# A helical minibinder against an RNA 2',3'-cyclic phosphodiesterase

The target was an RNA 2',3'-cyclic phosphodiesterase from Marinobacterium, or possibly one domain of it. Its binding site combined strands bearing aromatic side chains with loops rich in polar and charged ones.

Target sequence: MEENKPANRLFIAIDLSEAIQTLVARRLPELRDIRWVAPERLHLTLAFIGELKEEQMQPLDTALSDIAFQPFELELNRVGTFSHGTLWIGCEPCDPLVELRSKIREALKLLNITLDPRPYQPHITLAYNKEPLAEHTIAQLDAELLPEPIEMVVDQFALKNSILNNGNAPIHQVIRLYNAAN

Starting binder, 92 residues: QSAFLAALEALLFAFQSGRISASEFLRELQEIYEEFREFRARSGSSSSDEDDADFDDFFQFMMDAATDFSSEEIAEKFRLFLRRLRRRARRQ

Structure prediction before any mutation:
């Protein structure tokens, strides 16, 4: 029997509501040399998993289903960049978000999934650009995107797959949704 | 630092030649990055802090790009990063 051939780029994320997707899309300017993330692909990543063998999928689903959390709010309150050309909208790491992520990471660790060791910086990637944007451009984007902070309700998270799309941007598929406790 | 550059070059070659998937590429990149961080922790500030920060930032970029880029886009960004590392290695 040959080895399993995983094709999945699995990740765990909080998706933005359609209302917030529409709001963000309406506020984005036209800029040259920017690769905008399509509104329906905007998300706050909780963990990247990558490939799993088929037999690992049910244990993963069971572990994620056992995670209990209460609904909470996030405040999206700043625009920033990472130096290799990422533009993002971010939030403070509030206690409920940190706790939810910690529970997810414990579940993944028990399944022997390699975890990103870096300190958590919660953010939603808006775009990729070749060079970091100038400070005044970032300030203008901040003012246009966030004339006031955006409130985001978190009452579910998703296991998602990023599917290769013949050289185009990947398609994000929801595999499972996990709801907050009542 | 030539051992890490060689590992990164071998990883890119395996990925571009189709020997490994994008997910395997990212997992192996993460393992190389973890070894890099451990090496830096043991060595203190024995090499350029600018190079350390650049790899940290590049790793952040690649983890974000993992869900949004095609395999070809990932390879191109990685190739550009390696070119910058090669240039710095020759000047030292």
């Amino acid at each position: 029997m040959e080895e399993n051939k995983p094709a999945n780029r699995l990740f765990i994320a909080i998706d933005l509501s359609e209302a917030i997707q529409t709001l963000v899309a309406r506020r984005l300017p036209e800029l040259r040399d920017i690769r905008w993330v399509a509104p329906e692909r905007l998300h706050l990543t909780l963990a990247f998993i990558g490939e799993l063998k088929e037999e690992q999928m049910q244990p993963l689903d069971t572990a994620l289903s056992d995670i209990a959390f209460q609904p909470f709010e996030l405040e999206l309150n700043r625009v920033g960049t990472f130096s290799h050309g990422t533009l993002w909208i971010g939030c403070e790491p509030c206690d409920p978000l940190v706790e939810l992520r910690s529970k997810i990471r414990e579940a993944l660790k028990l399944l022997n999934i390699t975890l990103d060791p870096r300190p958590y910086q919660p953010h939603i990637t808006l775009a990729y650009n070749k060079e970091p944007l100038a400070e005044h451009t970032i300030a203008q984007l901040d003012a246009e995107l966030l004339p006031e902070p955006i409130e985001m309700v978190v009452d579910q998270f998703a296991l998602k797959n990023s599917i290769l799309n013949n050289g185009n941007a990947p398609i994000h598929q929801v595999i499972r949704l996990y709801n907050a406790a009542n | 630092q030539s051992a890490f550059l060689a590992a990164l070059e071998a990883l890119l070659f395996a990925f571009q030649s189709g020997r490994i998937s994008a997910s395997e590429f990212l997992r192996e990149l993460q393992e190389i990055y973890e070894e890099f961080r451990e090496f830096r922790a043991r060595s203190g500030s024995s090499s350029s802090d600018e190079d350390d920060a650049d790899f940290d930032d590049f790793f952040q970029f690649m983890m974000d790009a993992a869900t949004d880029f095609s395999s070809e886009e990932i390879a191109e960004k990685f190739r550009l990063f390696l070119r910058r590392l090669r240039r710095r290695a020759r000047r030292q």

Every structure and binding effect described here was a computational prediction, with nothing measured.

At the start, binder helix 3 ran across the target's F11, F48, F82 and Y128. Helix 2 lay along the target's E51 and its loop from T114 to R118, while helix 4 reached the target's R35 and H84. Each mutant was built from, and compared with, the best design so far, called the reference.

## Helix 3 and its flanking arginines

The binder bearing F to V at position 59 was predicted to outperform the starting design. Valine rested against the target's R118, as phenylalanine had, so a ring appeared unnecessary there. On helix 2, the binder's R27 came to touch the target's T114, while its Q30 lost a hydrogen bond to the backbone of target L115. These shifts did not clearly explain the gain. The mutant became the reference.

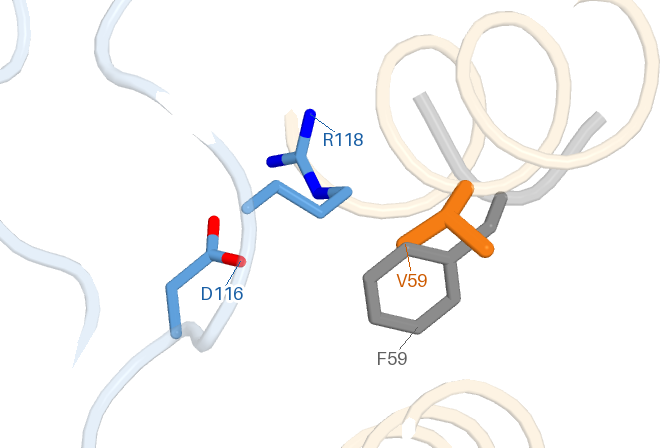
F to V at position 59 beside target D116 and R118, with the old side chain gray, the new one orange and target residues blue. Here and below, any dashes link polar atoms that lie close in one sampled model; the discussion ignores those that don't recur across predictions.

With Q to M at position 60, M to T at 63 and A to I at 65, predicted affinity decreased. Methionine at 60 kept the contact with target F82 but could not replace the glutamine's hydrogen bond to R118. Threonine at 63 bonded to that arginine instead, while giving up the methionine's contact with target F48, and isoleucine reached target Y128. Lost cover on F48 may have mattered, but no swap was tested alone. The reference stood.

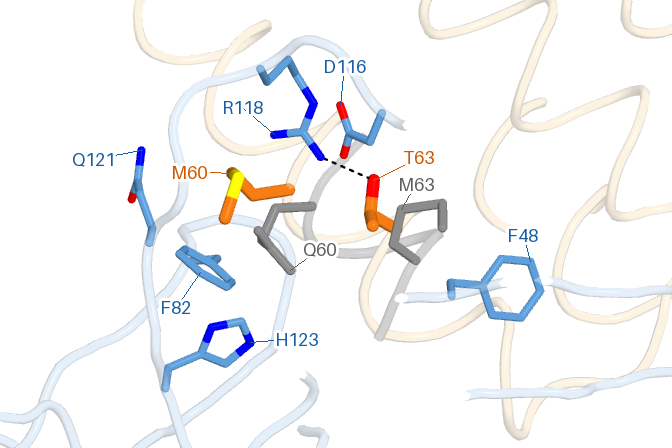
Q to M at position 60 and M to T at 63, near target F48, F82 and R118.

The computed effect of T to L at position 67 with F to E at 69 was negative. Leucine preserved the threonine's contacts with target F11 and F48 and its backbone hydrogen bonds to S162 and H172. Glutamate formed a salt bridge with target R35, where phenylalanine had lain against it, and the backbone bond from position 69 to target R9 disappeared. The new charge pair apparently did not repay the other changes, and both swaps were dropped.

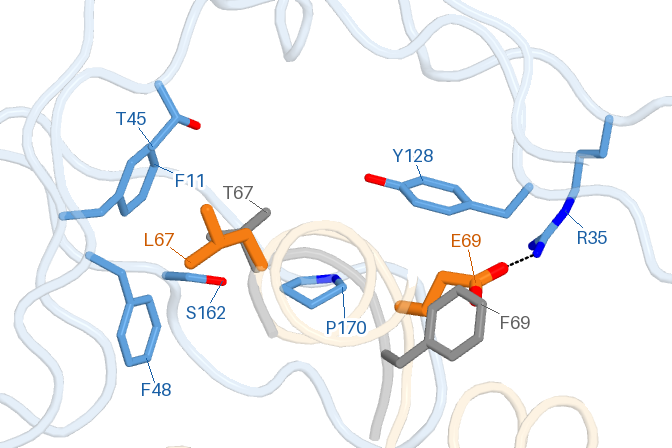
T to L at position 67 and F to E at 69, with target F11, R35, F48 and Y128.

The mutant carrying E to P at position 34, Q to E at 60 and E to D at 73 fell far below the reference in predicted binding. Proline, which tends to disrupt helices, lost the contact with target P117. Glutamate at 60 turned a hydrogen bond with target R118 into a salt bridge, whereas aspartate at 73 lost the bridge to target R35. None was kept.

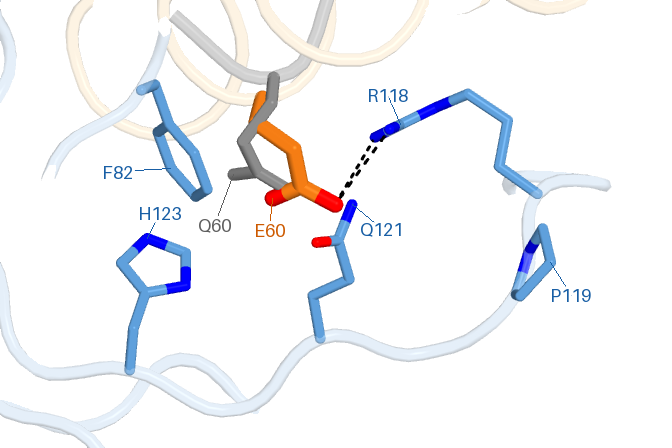
Q to E at position 60, among target F82, R118 and H123.

With E to D at position 73 alone, expected affinity again dropped sharply, so this swap could by itself account for a loss like the previous one. Aspartate has the same charge but is one methylene shorter, and it no longer engaged target R35. The binder's D68 also lost its backbone bond to R35, and its F61 left target H84 and G85. Side-chain reach probably helped to seat this part of the binder, and the glutamate stayed.

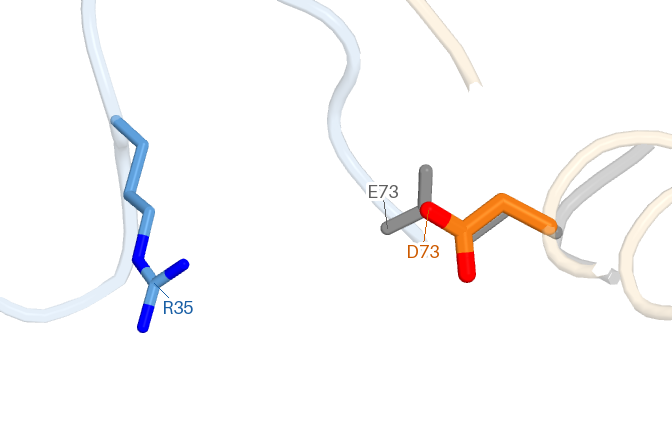
E to D at position 73, beside target R35.

## The target's histidines and neighboring loops

The predicted effect of E to D at position 34, D to W at 56 and D to Y at 64 was strongly negative. No reliable bound arrangement emerged, so the new contacts could not be read. In the reference, the binder's E34 had touched target P117, D56 had only grazed R118, and D64 had hydrogen-bonded to H123 while lying against Y128. Crowding by either new ring was plausible but unproven, and the mutant was discarded.

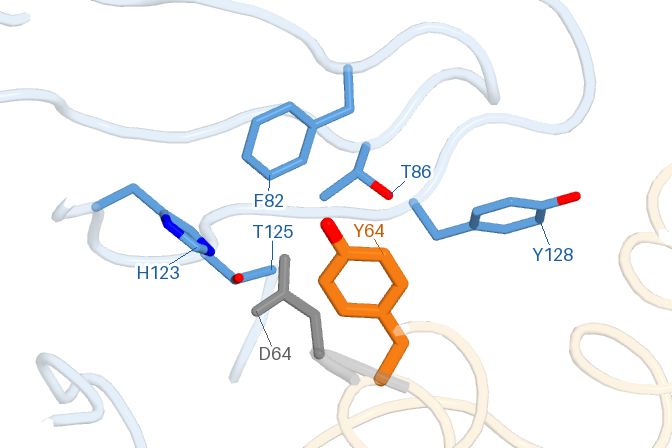
D to Y at position 64, with target H123, T125 and Y128.

The binder bearing D to W at position 56 and F to L at 81 also greatly underperformed the reference in the prediction. Tryptophan spread over target F48 and L115 through P117, while leucine lost the phenylalanine's contact with target H84. The whole binder shifted, and its S21 and S23 lost hydrogen bonds to target E51 and N8, respectively. Both mutants with this tryptophan had fared badly, suggesting that its bulk displaced the binder, although it was never tested alone. Neither swap was retained.

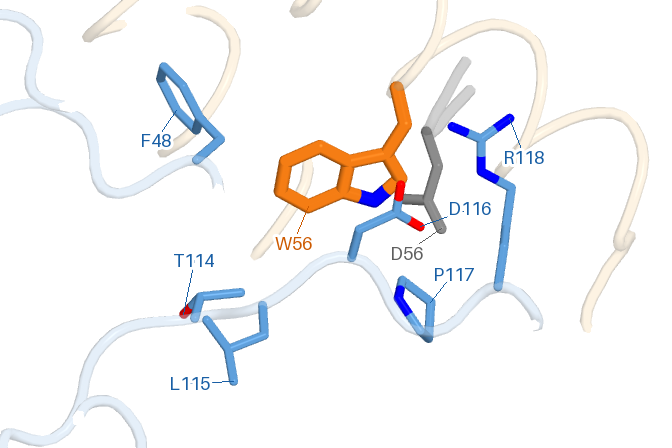
D to W at position 56 near target F48 and L115 through P117, with the old binder laid onto the new pose.

With F to L at position 61 and F to G at 81, predicted affinity increased. Both phenylalanines had pressed against target H84. Leucine kept only the contact with target Y128, and glycine scarcely reached H84. Meanwhile the binder's R84 settled against that histidine, its D54 gained a hydrogen bond to target S83, and its D68 gained one to H172. Removing the rings may have let these polar groups sit better, even though some contacts with target R35 and E51 were lost. The pair entered the reference together.

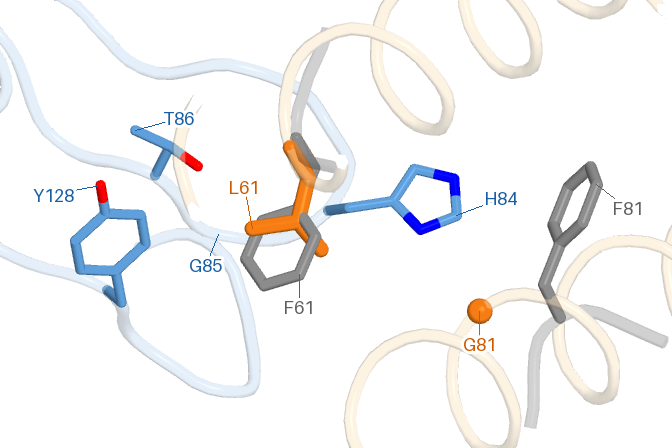
F to L at position 61 and F to G at 81, around target H84, G85 and Y128.

The modelled effect of Y to L at position 33, T to I at 67 and R to W at 84 was negative. Leucine lost the tyrosine's contacts with target P117 and R118. Isoleucine kept the threonine's contacts and leaned on target H172 as well. Tryptophan touched target S83 but gave up the arginine's hydrogen bond to its backbone and the contact with H84. The losses on either flank offered a likely explanation, and the reference was unchanged.

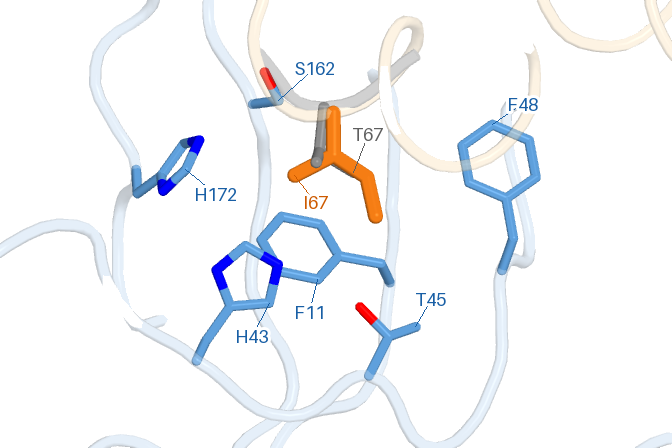
T to I at position 67, among target F11, F48, S162 and H172.

## Helix 2 and the edges of the site

The binder bearing S to T at position 21, A to V at 22 and Q to L at 30 was predicted to outperform the reference. Serine and alanine had hardly reached target E51 and R9, whereas threonine and valine each made contact. Leucine occupied the glutamine's place against target D116 and P117, offering a nonpolar surface suited to proline's ring. Modestly better filling along this edge was a reasonable explanation, though credit could not be divided. All three swaps were carried forward.

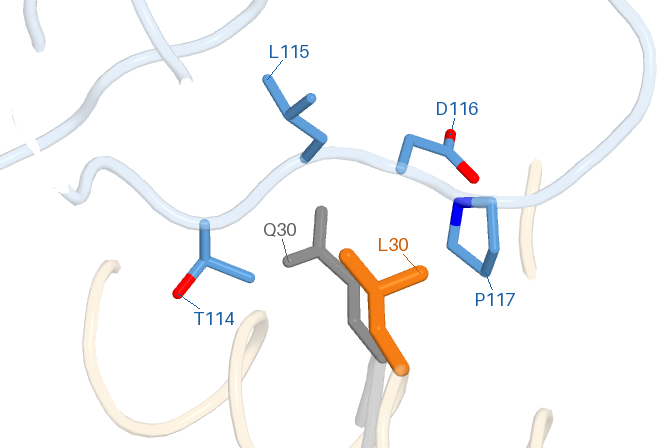
Q to L at position 30, along the target loop from T114 to P117.

With K to Y at position 77 and R to W at 84, expected affinity fell. Tyrosine reached target Y128 and K130, where lysine had only brushed Y128. Tryptophan lay against target H84 and P132 but again lacked the arginine's bond to the S83 backbone. That loss, shared by both mutants with tryptophan at 84, may have outweighed the added surface. The reference was retained.

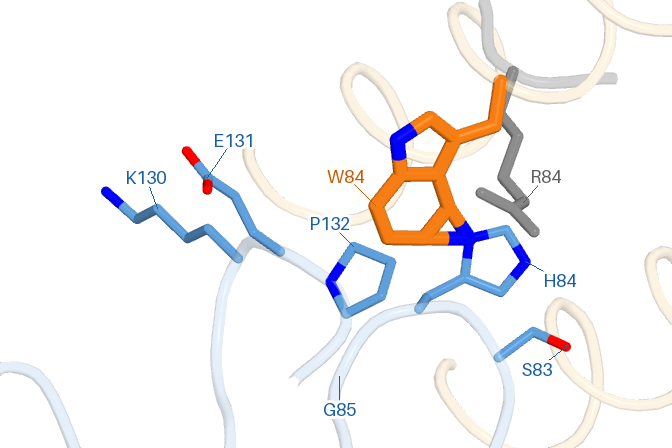
R to W at position 84, near target S83, H84 and P132.

The effect of V to E at position 22 with D to A at 64 was computed to be negative. Glutamate replaced the valine's contact with target R9 by a salt bridge, while the binder's S71 lost its hydrogen bond to the same arginine. Alanine still touched target Y128, but the hydrogen bonds from position 64 to H123 and Y128 vanished. The binder's Q60 bonded to H123 instead, apparently without making up the difference. Both swaps were set aside.

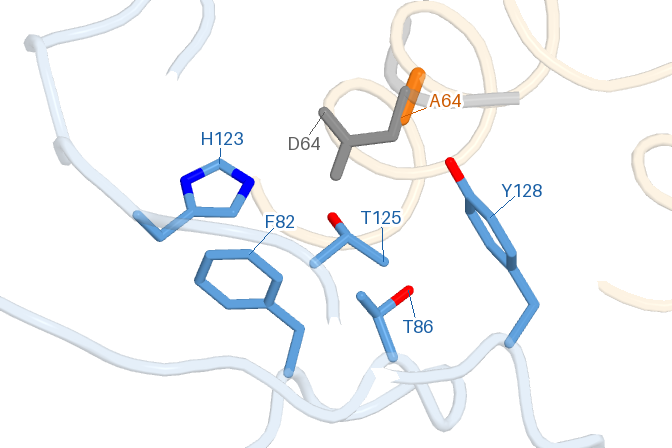
D to A at position 64, beside target H123 and Y128.

The mutant bearing L to S at position 26 and E to Q at 34 performed much like the reference in the prediction. Serine still touched target F48, and glutamine still touched P117. Neither the leucine's bulk nor the glutamate's charge therefore seemed essential, unless the two swaps offset each other. The reference stayed in place.

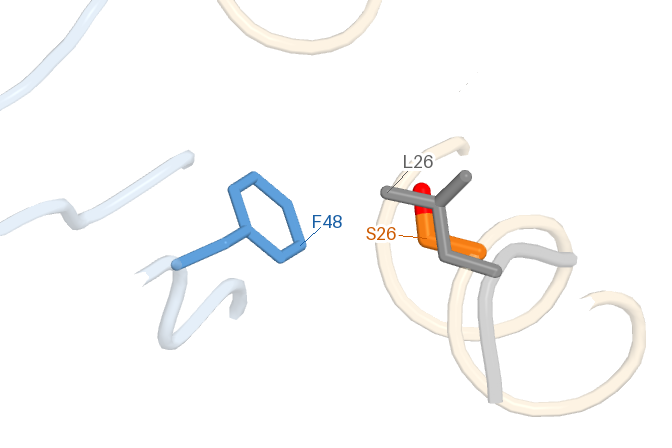
L to S at position 26, next to target F48.

## Along helix 3 and into helix 4

With L to F at position 26, Q to R at 60 and L to F at 61, predicted affinity declined. Phenylalanine at 26 met target F48 as leucine had, and the one at 61 recovered its earlier contacts with target H84 and G85. Arginine at 60 lost the hydrogen bond to target R118 and put a positive charge beside it. Repulsion or renewed crowding near H84 could have been responsible. None of the swaps was adopted.

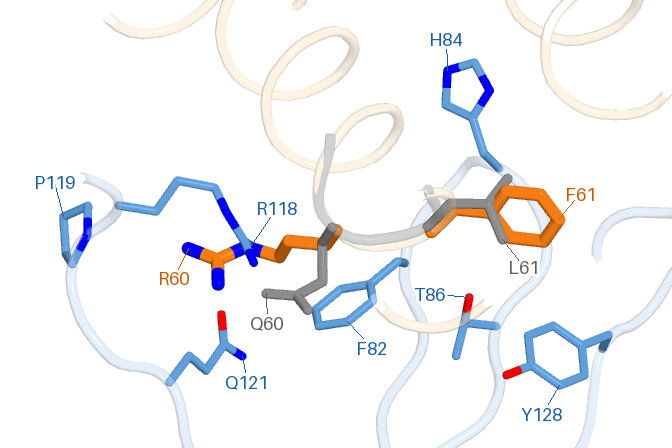
Q to R at position 60 and L to F at 61, with target F82, H84, R118 and Y128.

The predicted effect of D to R at position 68 was strongly negative, and the mutant had no dependable bound pose. The aspartate had formed a salt bridge with target R41 and hydrogen bonds with Y128 and H172. A longer, positive side chain probably suited neither the space nor the charge there. The aspartate was kept.

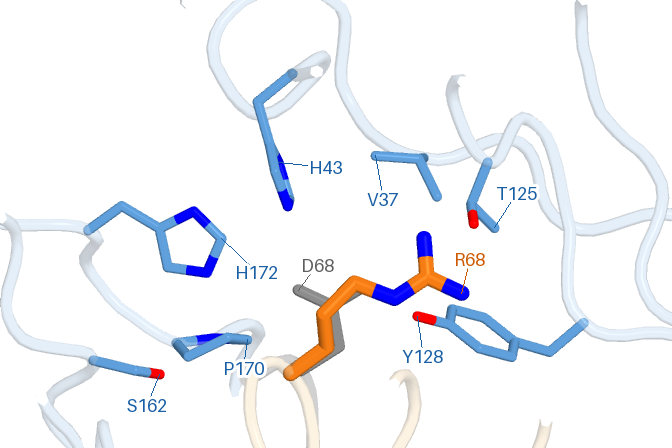
D to R at position 68 near target Y128, S162 and H172, with the mutant laid onto the earlier design's pose.

The binder bearing D to Q at position 57, A to Q at 66 and I to W at 74 was predicted to underperform the reference. Glutamine at 57 retained the hydrogen bonds to target S83, and glutamine at 66 retained the contacts with target R9 and F48. Tryptophan found no stable partner, where isoleucine had skimmed R9. The local changes explained little, but the binder's V22, L26 and Y33 each lost a contact, suggesting that helix 2 had loosened. The mutant was not taken further.

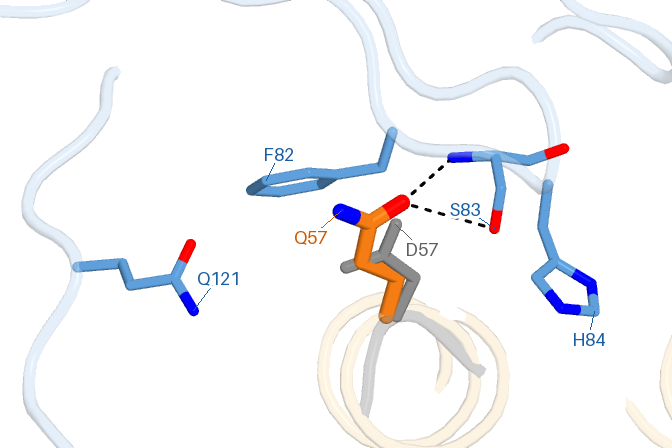
D to Q at position 57, beside target F82, S83 and H84.

With S to D at position 71, expected affinity stayed about the same. A hydrogen bond to target R9 became a salt bridge, whose benefit may have been cancelled by the cost of stripping water from the charges. Serine remained in the reference.

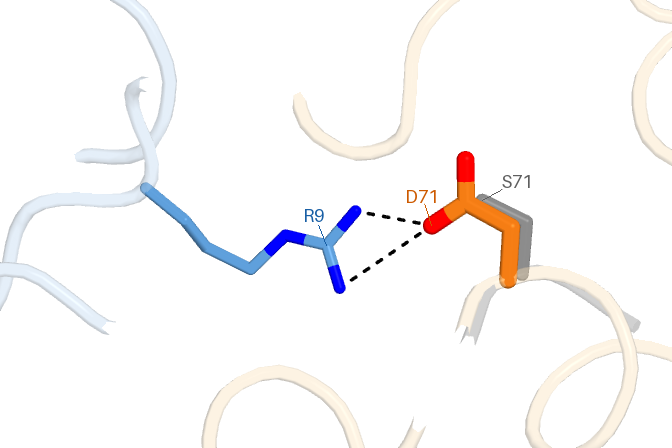
S to D at position 71, facing target R9.

## The interface as a whole

The best design carried S to T at position 21, A to V at 22, Q to L at 30, F to V at 59, F to L at 61 and F to G at 81. It was predicted to bind far better than the starting binder, with a confidently modelled interface.

Final sequence: QSAFLAALEALLFAFQSGRITVSEFLRELLEIYEEFREFRARSGSSSSDEDDADFDDFVQLMMDAATDFSSEEIAEKFRLGLRRLRRRARRQ

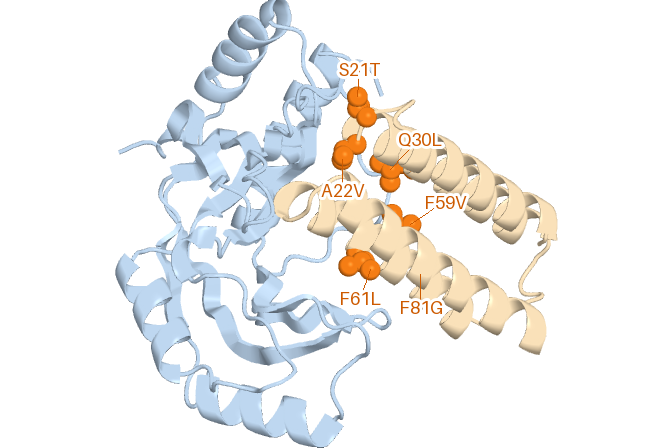
The final complex, with the target pale blue, the binder pale orange and side chains that differ from the start shown as orange spheres.

The predictions favored a helix 3 that combined polar anchors with moderate nonpolar bulk. The clearest anchor was the binder's D68, facing target R41, Y128 and H172. Evidence from combined swaps also supported the binder's D64 at target H123, Q60 at R118, M63 at F48, T67 at F11 and F48, and R84 at S83. Glutamate was strongly preferred to aspartate at binder position 73, although its bridge to target R35 was no longer a steady feature of the final model.

Elsewhere they favored valine over phenylalanine at binder position 59, smaller residues at 61 and 81 together, and the combination of T21, V22 and L30 along the edge. They argued most directly against reversing the charge at 68 or shortening the acid at 73, and more tentatively against tryptophan at 56 or 84 and arginine at 60. New salt bridges and extra aromatic surface did not in themselves improve predicted binding to this target.